A binder for this site on an MSP domain-containing protein from Tetrapoda faces a mixed chemical problem. It must cover the leucine, isoleucine and phenylalanine side chains of a helical region while accommodating the charged and polar groups of neighbouring strands and loops.

Target sequence: MAKVEQVQSLEPQHELKFKGPFTDVVTTNLKLGNPSDQNVCFKVKTTAPHRYCVRPNSGIINVGTSINVSVMLQSFDYDPNEKSKHKFMVQSMFAPTVTSDMEALWKEAKPDDLMDSMNLPSYCHNSDIFLSILTTLGILST

Starting binder, a 73-residue minibinder: SLTEQFKNLDSLDEEGKIRFLRNIVESERFLGAQKKGKRVYLYFRENEKTIVRFKLYRKDGELVVEKKTEPAN

Structure prediction before any mutation:
């Protein structure tokens, strides 16, 4: 089945990074751009909806503009022995000329209307990982 | 190369080692690290599709550096 080629831009392009400490909410930003000649509507999905708050998690990006999406990682007990398994997906389609309700717009969308999704893995590291590296490798005894 | 820089870590004095590793964890391509016992794993973005993992540990006092390329997903 043919899909619409993805026209949106991402900054950052390849991953989201969250830098600790994780005792409070940590926010990173995702900039979604629309360099095309049509309005684009989007949704942001995550494999870990209980860990992240995404604001806005959906919307419309006007022609030639961009929008900032705040991705807020809720506090948690960081474990440097665990590898992050989380990612974000941006699903997009061109906005129709008549737009009355975003929920209806997505409900009526056909598979052929959807662009290839953009996928971003997420990575976390704590500020004290540097000290852990130094001590583990015998560079610093404390 | 980064591999050679890690392999030459012990040629640096303490301040040089600290500065080098600080620059590593603050670099744009640094993704994160894991510690498992006496081993440290460092992860970097190589390109759109791949990341590279460096495994660092001491064997008989000498630093061992092992590089592995992994898919970015």
């Amino acid at each position: 089945m043919a899909k619409v080629e993805q026209v949106q831009s991402l900054e950052p392009q390849h991953e989201l990074k969250f830098k600790g400490p994780f005792t409070d909410v940590v926010t990173t930003n995702l900039k979604l751009g629309n360099p095309s000649d049509q309005n684009v509507c989007f949704k942001v999905k995550t494999t870990a909806p209980h860990r992240y708050c995404v604001r806005p998690n959906s919307g419309i990006i006007n022609v030639g503009t961009s929008i900032n999406v705040s991705v807020m990682l809720q506090s948690f007990d960081y474990d440097p022995n665990e590898k992050s398994k989380h990612k974000f997906m941006v699903q997009s389609m061109f906005a129709p000329t008549v737009t009355s309700d975003m929920e209806a717009l997505w409900k009526e969308a056909k598979p052929d209307d959807l662009m290839d999704s953009m996928n971003l893995p997420s990575y976390c590291h704590n500020s004290d990982i540097f000290l852990s590296i130094l001590t583990t490798l015998g560079i610093l005894s404390t | 190369s980064l591999t050679e820089q890690f392999k030459n870590l012990d040629s640096l004095d303490e301040e040089g080692k600290i500065r080098f590793l600080r620059n590593i964890v603050e670099s744009e391509r640094f993704l994160g690290a894991q510690k498992k016992g006496k081993r440290v794993y460092l992860y970097f973005r190589e390109n759109e599709k791949t990341i590279v993992r460096f495994k660092l540990y001491r064997k008989d006092g000498e630093l061992v550096v092992e590089k592995k390329t992994e898919p970015a997903n």

All structures here are computed, as is every verdict on whether binding rises, falls or holds; nothing is measured. Replacements are always made in the binder, and each round is compared with the parent, the best design so far.

## Round 1

The replacements are glutamate 14 to alanine, lysine 36 to glutamate, arginine 45 to glutamine and glutamate 48 to valine. The first two positions only graze the target. Arg45 and Glu48 lie against target His14, and Arg45 forms a salt bridge with target Glu15.

Computed binding goes down, and no reliable pose emerges. Losing the salt bridge may contribute.

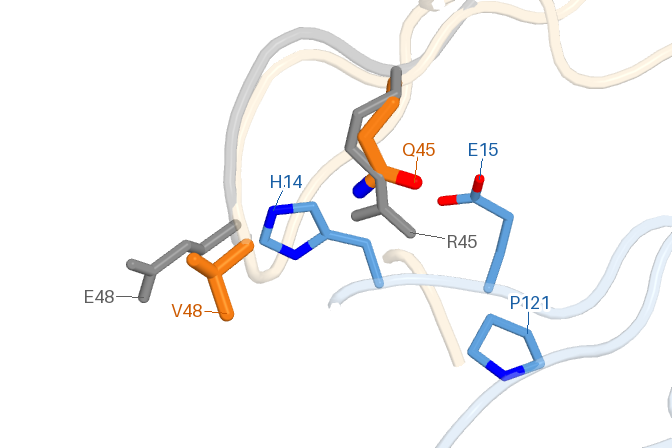
Arginine 45 to glutamine and glutamate 48 to valine near target His14 and Glu15, with old side chains gray, new ones orange and target residues blue. Here and below, any dashes link polar atoms that lie close in one sampled model; the text goes by what most predictions agree on, which may be fewer bonds.

## Round 2

This round changes arginine 22 to lysine, glutamine 34 to asparagine, arginine 39 to tyrosine and leucine 56 to isoleucine. On the target, Arg22 touches Phe130, Gln34 hydrogen-bonds to the Asn81 backbone, Arg39 brushes Thr136 and Leu56 meets Leu137.

The set is predicted to be tolerated, without displacing the parent. The shorter Asn34 loses the hydrogen bond, but the others keep their partners, which may explain the even result.

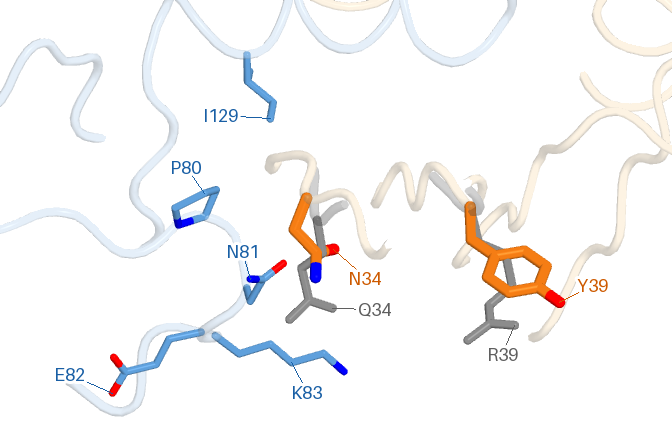
Glutamine 34 to asparagine and arginine 39 to tyrosine, with target Pro80 to Lys83 and Ile129.

## Round 3

Isoleucine 18 to leucine and arginine 22 to isoleucine alter helix 2 where it meets target Phe130. They come with lysine 35 to serine, against target Thr136, and leucine 63 to glutamate, at the edge of target Leu137.

The modelled interaction gets much weaker, with no dependable placement. A carboxylate beside hydrophobic surface is one possible cost.

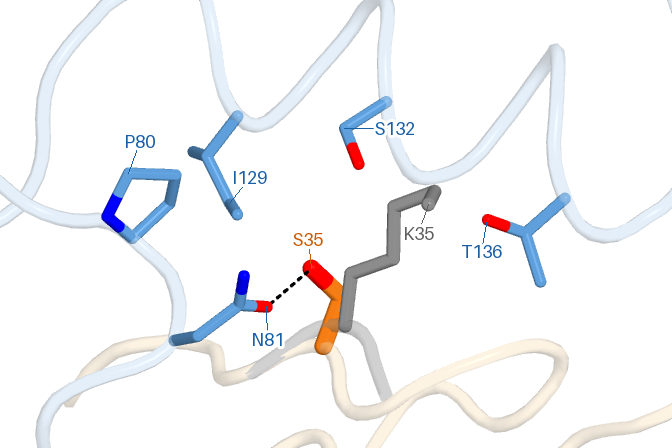
Lysine 35 to serine, with target Pro80, Asn81, Ser132 and Thr136.

## Round 4

The replacements are tyrosine 43 to proline, glutamate 48 to glycine and arginine 58 to histidine. The old residues contact target Lys83, His14 and the Leu137 backbone, respectively.

The variant scores far below the parent and its position is uncertain. Proline lacks a backbone NH and may disrupt the binder's second strand.

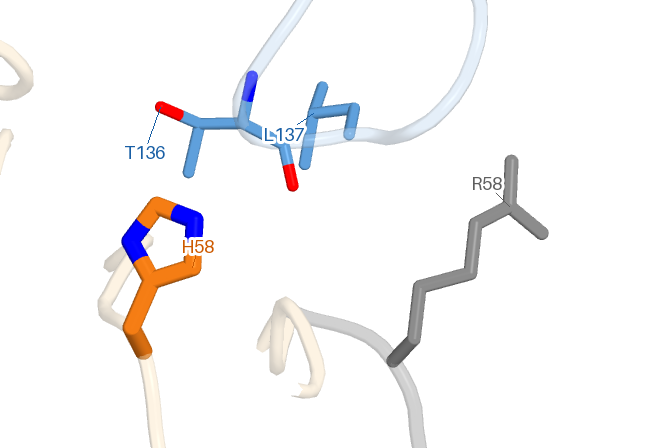
Arginine 58 to histidine, overlaid on the parent's pose near target Thr136 and Leu137.

## Round 5

Three marginal contacts change: glycine 32 to alanine near target His125, lysine 36 to arginine near target Asn81, and lysine 38 to phenylalanine near target Thr136.

Together they are predicted to diminish binding sharply, leaving no trustworthy pose. Such light contacts do not explain the loss.

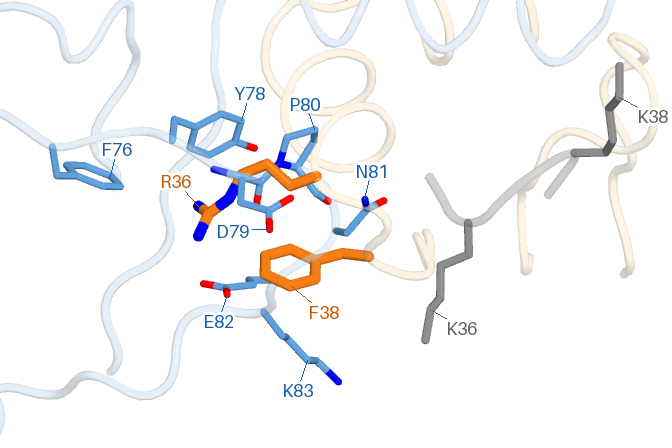
Lysine 38 to phenylalanine and lysine 36 to arginine, overlaid on the parent's pose beside target Phe76 and Tyr78 to Lys83.

## Round 6

Here the changes are lysine 17 to leucine, isoleucine 18 to tyrosine, lysine 38 to histidine and leucine 42 to phenylalanine. On the target, Lys17 rests on Ile139, Ile18 on Phe130 and Leu134, and Leu42 on Ile133, while Lys38 skims Thr136.

The combination is predicted to be damaging, and the complex is poorly defined. Two new aromatic rings may crowd surfaces fitted by smaller side chains.

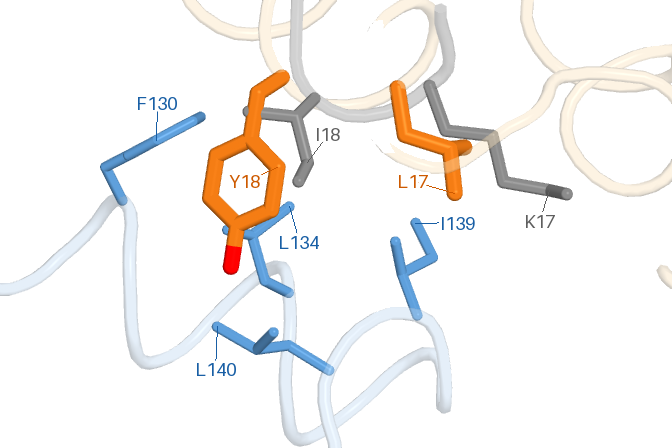
Isoleucine 18 to tyrosine and lysine 17 to leucine, overlaid on the parent's pose with target Phe130, Leu134, Ile139 and Leu140.

## Round 7

Lysine 17 to arginine accompanies leucine 31 to aspartate and tyrosine 43 to aspartate. Binder Lys17 touches target Ile139, Leu31 covers target Glu15 and Tyr123, and Tyr43 lies along target Lys83.

Computed binding goes down, without a convincing pose. Aspartate offers little packing surface and, at position 31, might repel target Glu15.

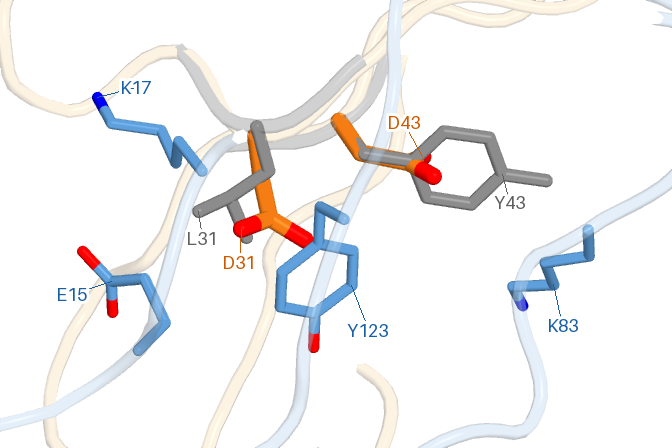
Leucine 31 and tyrosine 43 to aspartate, overlaid on the parent's pose with target Glu15, Lys17, Lys83 and Tyr123.

## Round 8

The replacements are lysine 35 to arginine, glutamate 48 to glutamine, isoleucine 51 to threonine and arginine 58 to methionine. In that order, the old residues touch target Thr136, touch His14, graze Tyr123 and hydrogen-bond to the Leu137 backbone.

The set is predicted to boost binding, and all four are carried forward. Arg35 hydrogen-bonds to target Ser132 and makes a backbone-to-backbone bond with Pro80. Gln48 and Thr51 keep the old contacts, while Met58 gives up its hydrogen bond. The new anchoring at position 35 is a plausible, though unproven, source of the gain.

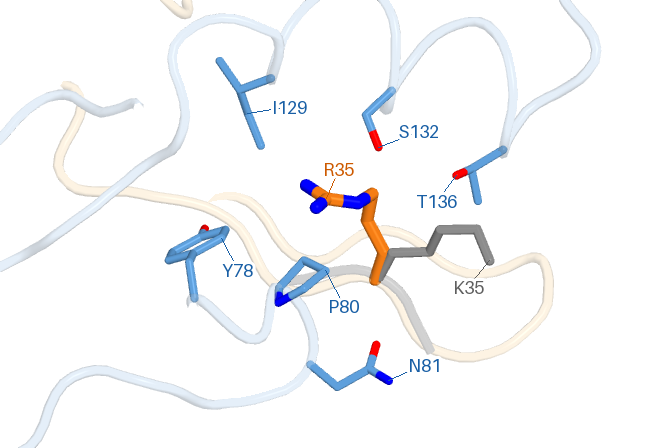
Lysine 35 to arginine, with target Tyr78, Pro80, Asn81, Ile129 and Ser132.

## Round 9

Glutamate 26 to alanine changes a helix residue with no steady partner, and leucine 63 to valine changes a strand residue now resting on target Leu137.

The pair scores below the parent. Val63 makes no lasting contact, and binder Val40 also loses target Leu137. Valine is probably too short here.

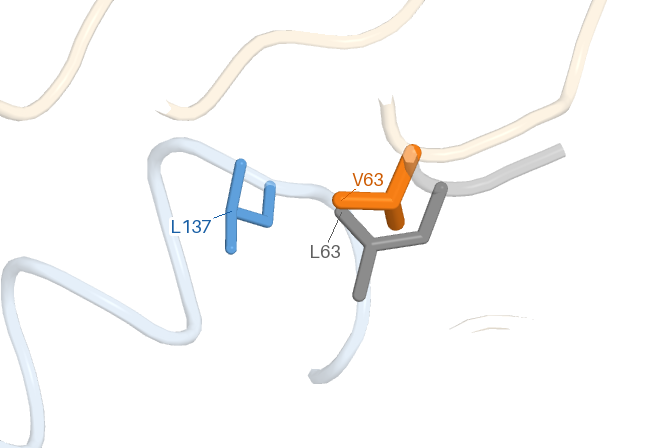
Leucine 63 to valine beside target Leu137.

## Round 10

This round changes alanine 33 to threonine, glutamate 70 to aspartate and asparagine 73 to aspartate. Ala33 sits on target Ile129, Glu70 forms a salt bridge with target Lys83, and Asn73 lightly touches target Lys87 and Pro121.

The modelled interaction gets much stronger, and this variant becomes the parent. The binder shifts: Thr33 meets target His125 and Phe130, binder Ile18 and Leu21 reach target Leu140, and Arg22 moves to target Leu131. Neither aspartate has a steady partner, so threonine's extra bulk may be what favors the new seating.

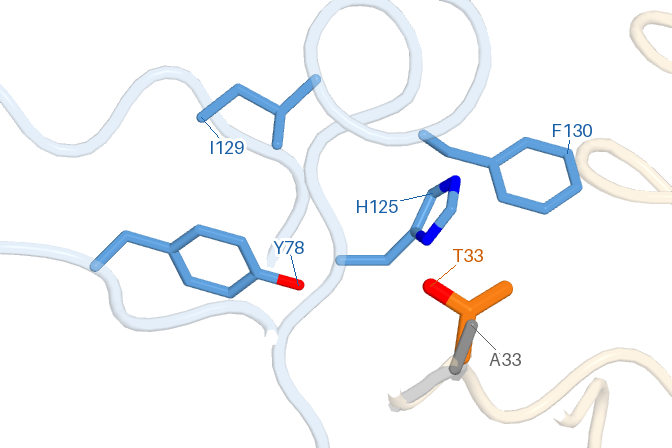
Alanine 33 to threonine, with target Tyr78, His125, Ile129 and Phe130.

## Round 11

The replacements are arginine 22 to leucine, against target Leu131, and threonine 33 to alanine, against target His125 and Phe130.

Computed binding drops steeply. Ala33 returns to target Ile129, Leu22 lies on Phe130, and binder Glu14 and Ile18 lose target Leu140. These contacts resemble the earlier seating, suggesting that threonine helps hold the newer one.

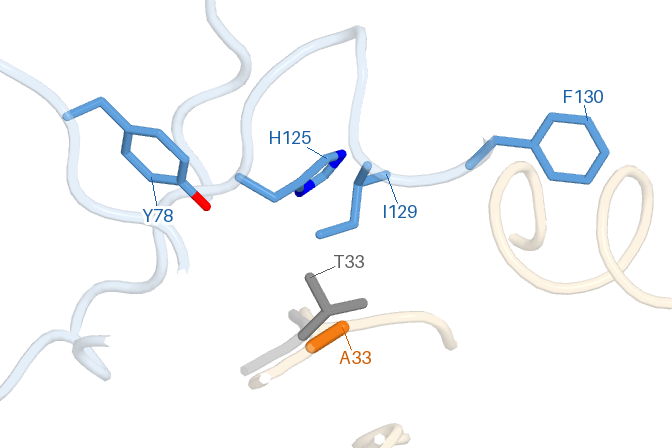
Threonine 33 to alanine, with target Tyr78, His125, Ile129 and Phe130.

## Round 12

The changes are glutamate 26 to lysine, phenylalanine 30 to tryptophan and glutamine 48 to arginine. Glu26 now pairs with target Lys19, Phe30 lies on target His125 with its backbone bonded to target Lys17, and Gln48 touches target His14.

The variant scores far below the parent and cannot be placed reliably. Charge reversal at position 26 likely turns attraction into repulsion, and tryptophan may be too large.

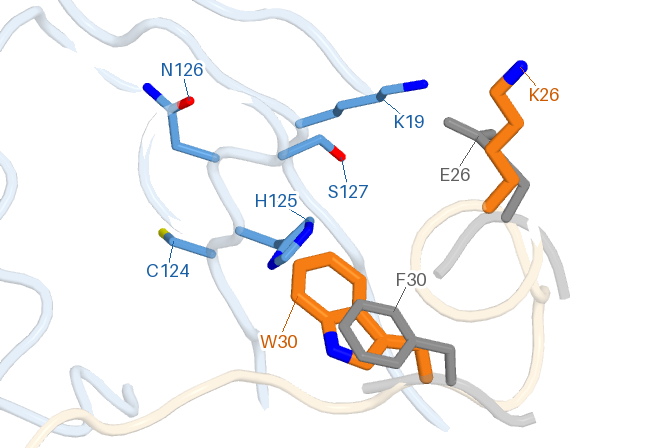
Phenylalanine 30 to tryptophan and glutamate 26 to lysine, overlaid on the parent's pose with target Lys19 and Cys124 to Ser127.

## Round 13

Threonine 33 to alanine is combined with glutamine 34 to arginine and aspartate 73 to asparagine. Thr33 contacts target His125 and Phe130, Gln34 lies along target Asn81 to Lys83, and Asp73 has no regular partner.

The set is predicted to be severely damaging, and the pose is unresolved. Besides the lost threonine packing, arginine may sit poorly beside target Lys83.

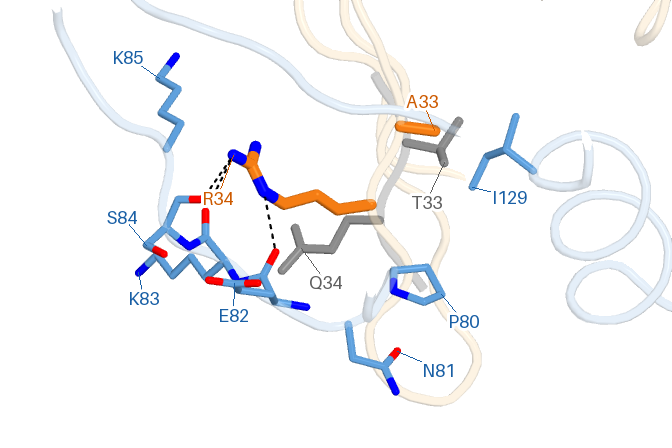
Glutamine 34 to arginine and threonine 33 to alanine, with target Pro80 to Lys85 and Ile129.

## Round 14

The replacements are threonine 33 to alanine, glutamine 34 to asparagine and methionine 58 to arginine. The first two have the contacts just described, and Met58 covers target Gly138 and Ile139.

Computed binding goes down a long way. The binder shifts, with Ala33 on target Ile129 and bonded to Tyr78 through the backbone. Asn34 only skims the target loop, and Arg58 bonds to the target Leu137 backbone. Since both replacements at 34 and 58 appear in earlier designs that fare no worse than the start, a return toward the old seating seems a likely explanation.

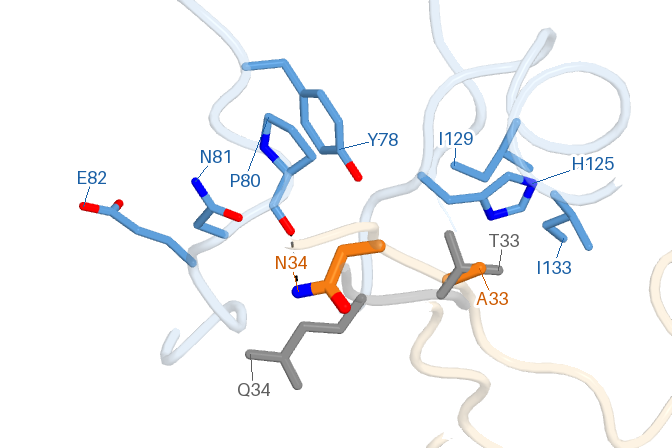
Glutamine 34 to asparagine and threonine 33 to alanine, with target Tyr78, Pro80 to Glu82, His125 and Ile129.

## Round 15

Arginine 22 to tyrosine and leucine 63 to histidine replace residues resting on target Leu131 and Ile139, respectively.

The pair is predicted to diminish binding greatly. Tyr22 lies on target Phe130, His63 bonds to the target Leu137 backbone, and binder Glu14 and Leu21 lose target Leu140. The rings may favor the earlier seating even with Thr33 present.

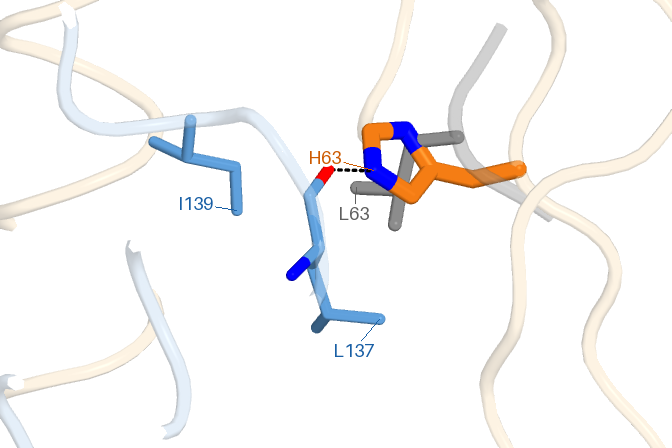
Leucine 63 to histidine, with target Leu137 and Ile139.

## Round 16

This round changes lysine 17 to valine, phenylalanine 30 to leucine and lysine 38 to methionine. The old residues respectively touch target Leu140, lie on His125 and graze Leu137.

The modelled interaction becomes far weaker, with no credible pose. Smaller side chains at 17 and 30 may leave gaps.

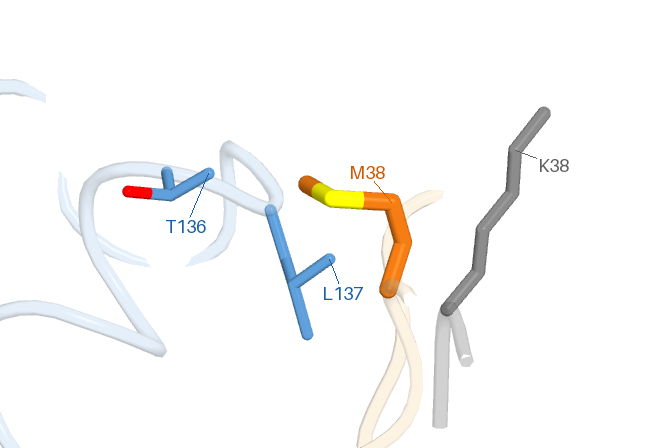
Lysine 38 to methionine, overlaid on the parent's pose near target Thr136 and Leu137.

## Round 17

The replacements are glutamate 14 to tyrosine, glutamine 34 to aspartate and lysine 38 to leucine. Glu14 hydrogen-bonds to target Ser141 and Thr142, Gln34 bonds to the target Asn81 backbone, and Lys38 brushes target Leu137.

This variant scores far below the parent, and its placement is doubtful. It probably forfeits polar anchors at both the target's tail and its Asn81 loop.

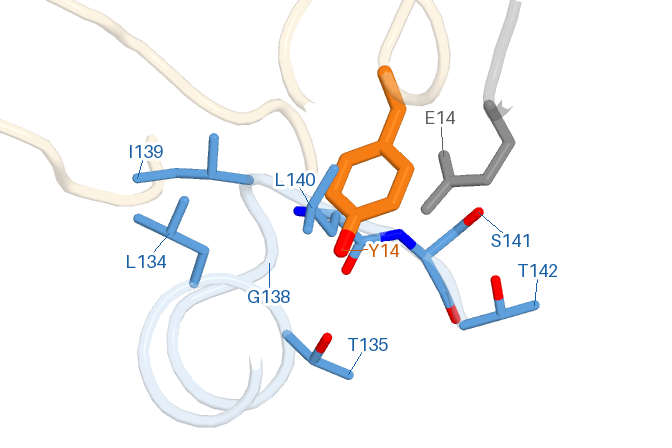
Glutamate 14 to tyrosine, overlaid on the parent's pose with target Leu134, Thr135 and Gly138 to Thr142.

## Round 18

Arginine 22 to leucine, against target Leu131, is paired with aspartate 70 to glutamate, at a position lacking steady contact.

The pair is predicted to be advantageous and is kept. Leu22 stays on target Leu131, a natural hydrophobic match, while Glu70 just reaches target Lys83. Either could contribute. The contrast with round 11, which also has Leu22, points to losing Thr33 as the likelier problem there.

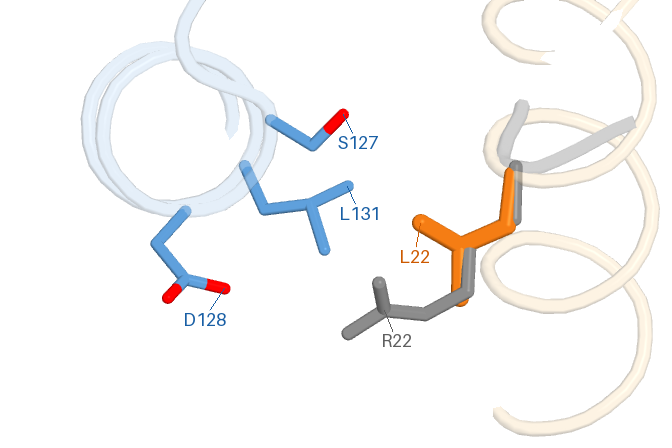
Arginine 22 to leucine, with target Ser127, Asp128 and Leu131.

## What the target favors

The round 18 design is the best overall, with a confidently modelled interface and predicted binding far above the start. It carries Leu22, Thr33, Arg35, Gln48, Thr51, Met58 and Asp73, with Glu70 restored.

Final binder: SLTEQFKNLDSLDEEGKIRFLLNIVESERFLGTQRKGKRVYLYFRENQKTTVRFKLYMKDGELVVEKKTEPAD

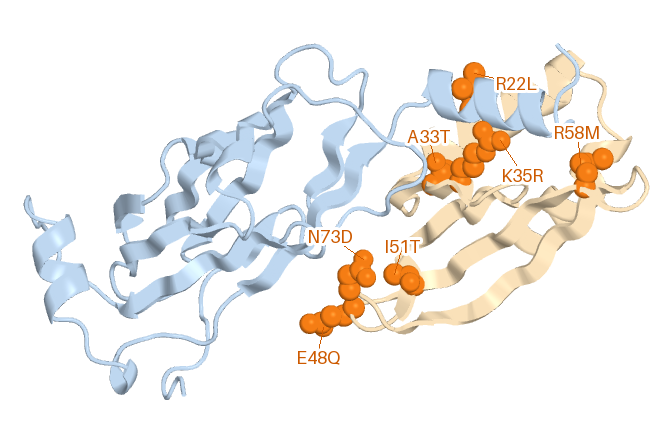
The final complex, with the target pale blue, the binder pale orange and side chains that differ from the start as orange spheres.

The predictions favor aliphatic binder residues at 18, 21, 22, 25, 40 and 42 over the target surface formed by Phe130, Leu131, Leu134 and Leu140, with Met58 and Leu63 covering target Ile139. Threonine at 33, against target Phe130, appears central, although no round changes it alone. Binder Phe30 and Leu31 add packing on target His125 and Tyr123.

Around this core, the models favor well-matched polar groups: Glu14 for target Ser141, Glu26 for Lys19, Arg45 for Glu15, Gln34 for the Asn81 backbone, and Arg35 beside Pro80. Judging from combined replacements, they disfavor returning to alanine at 33, aromatic rings at 18 or 22, short or polar residues at 63, proline within a strand, and charges facing like charges on the target.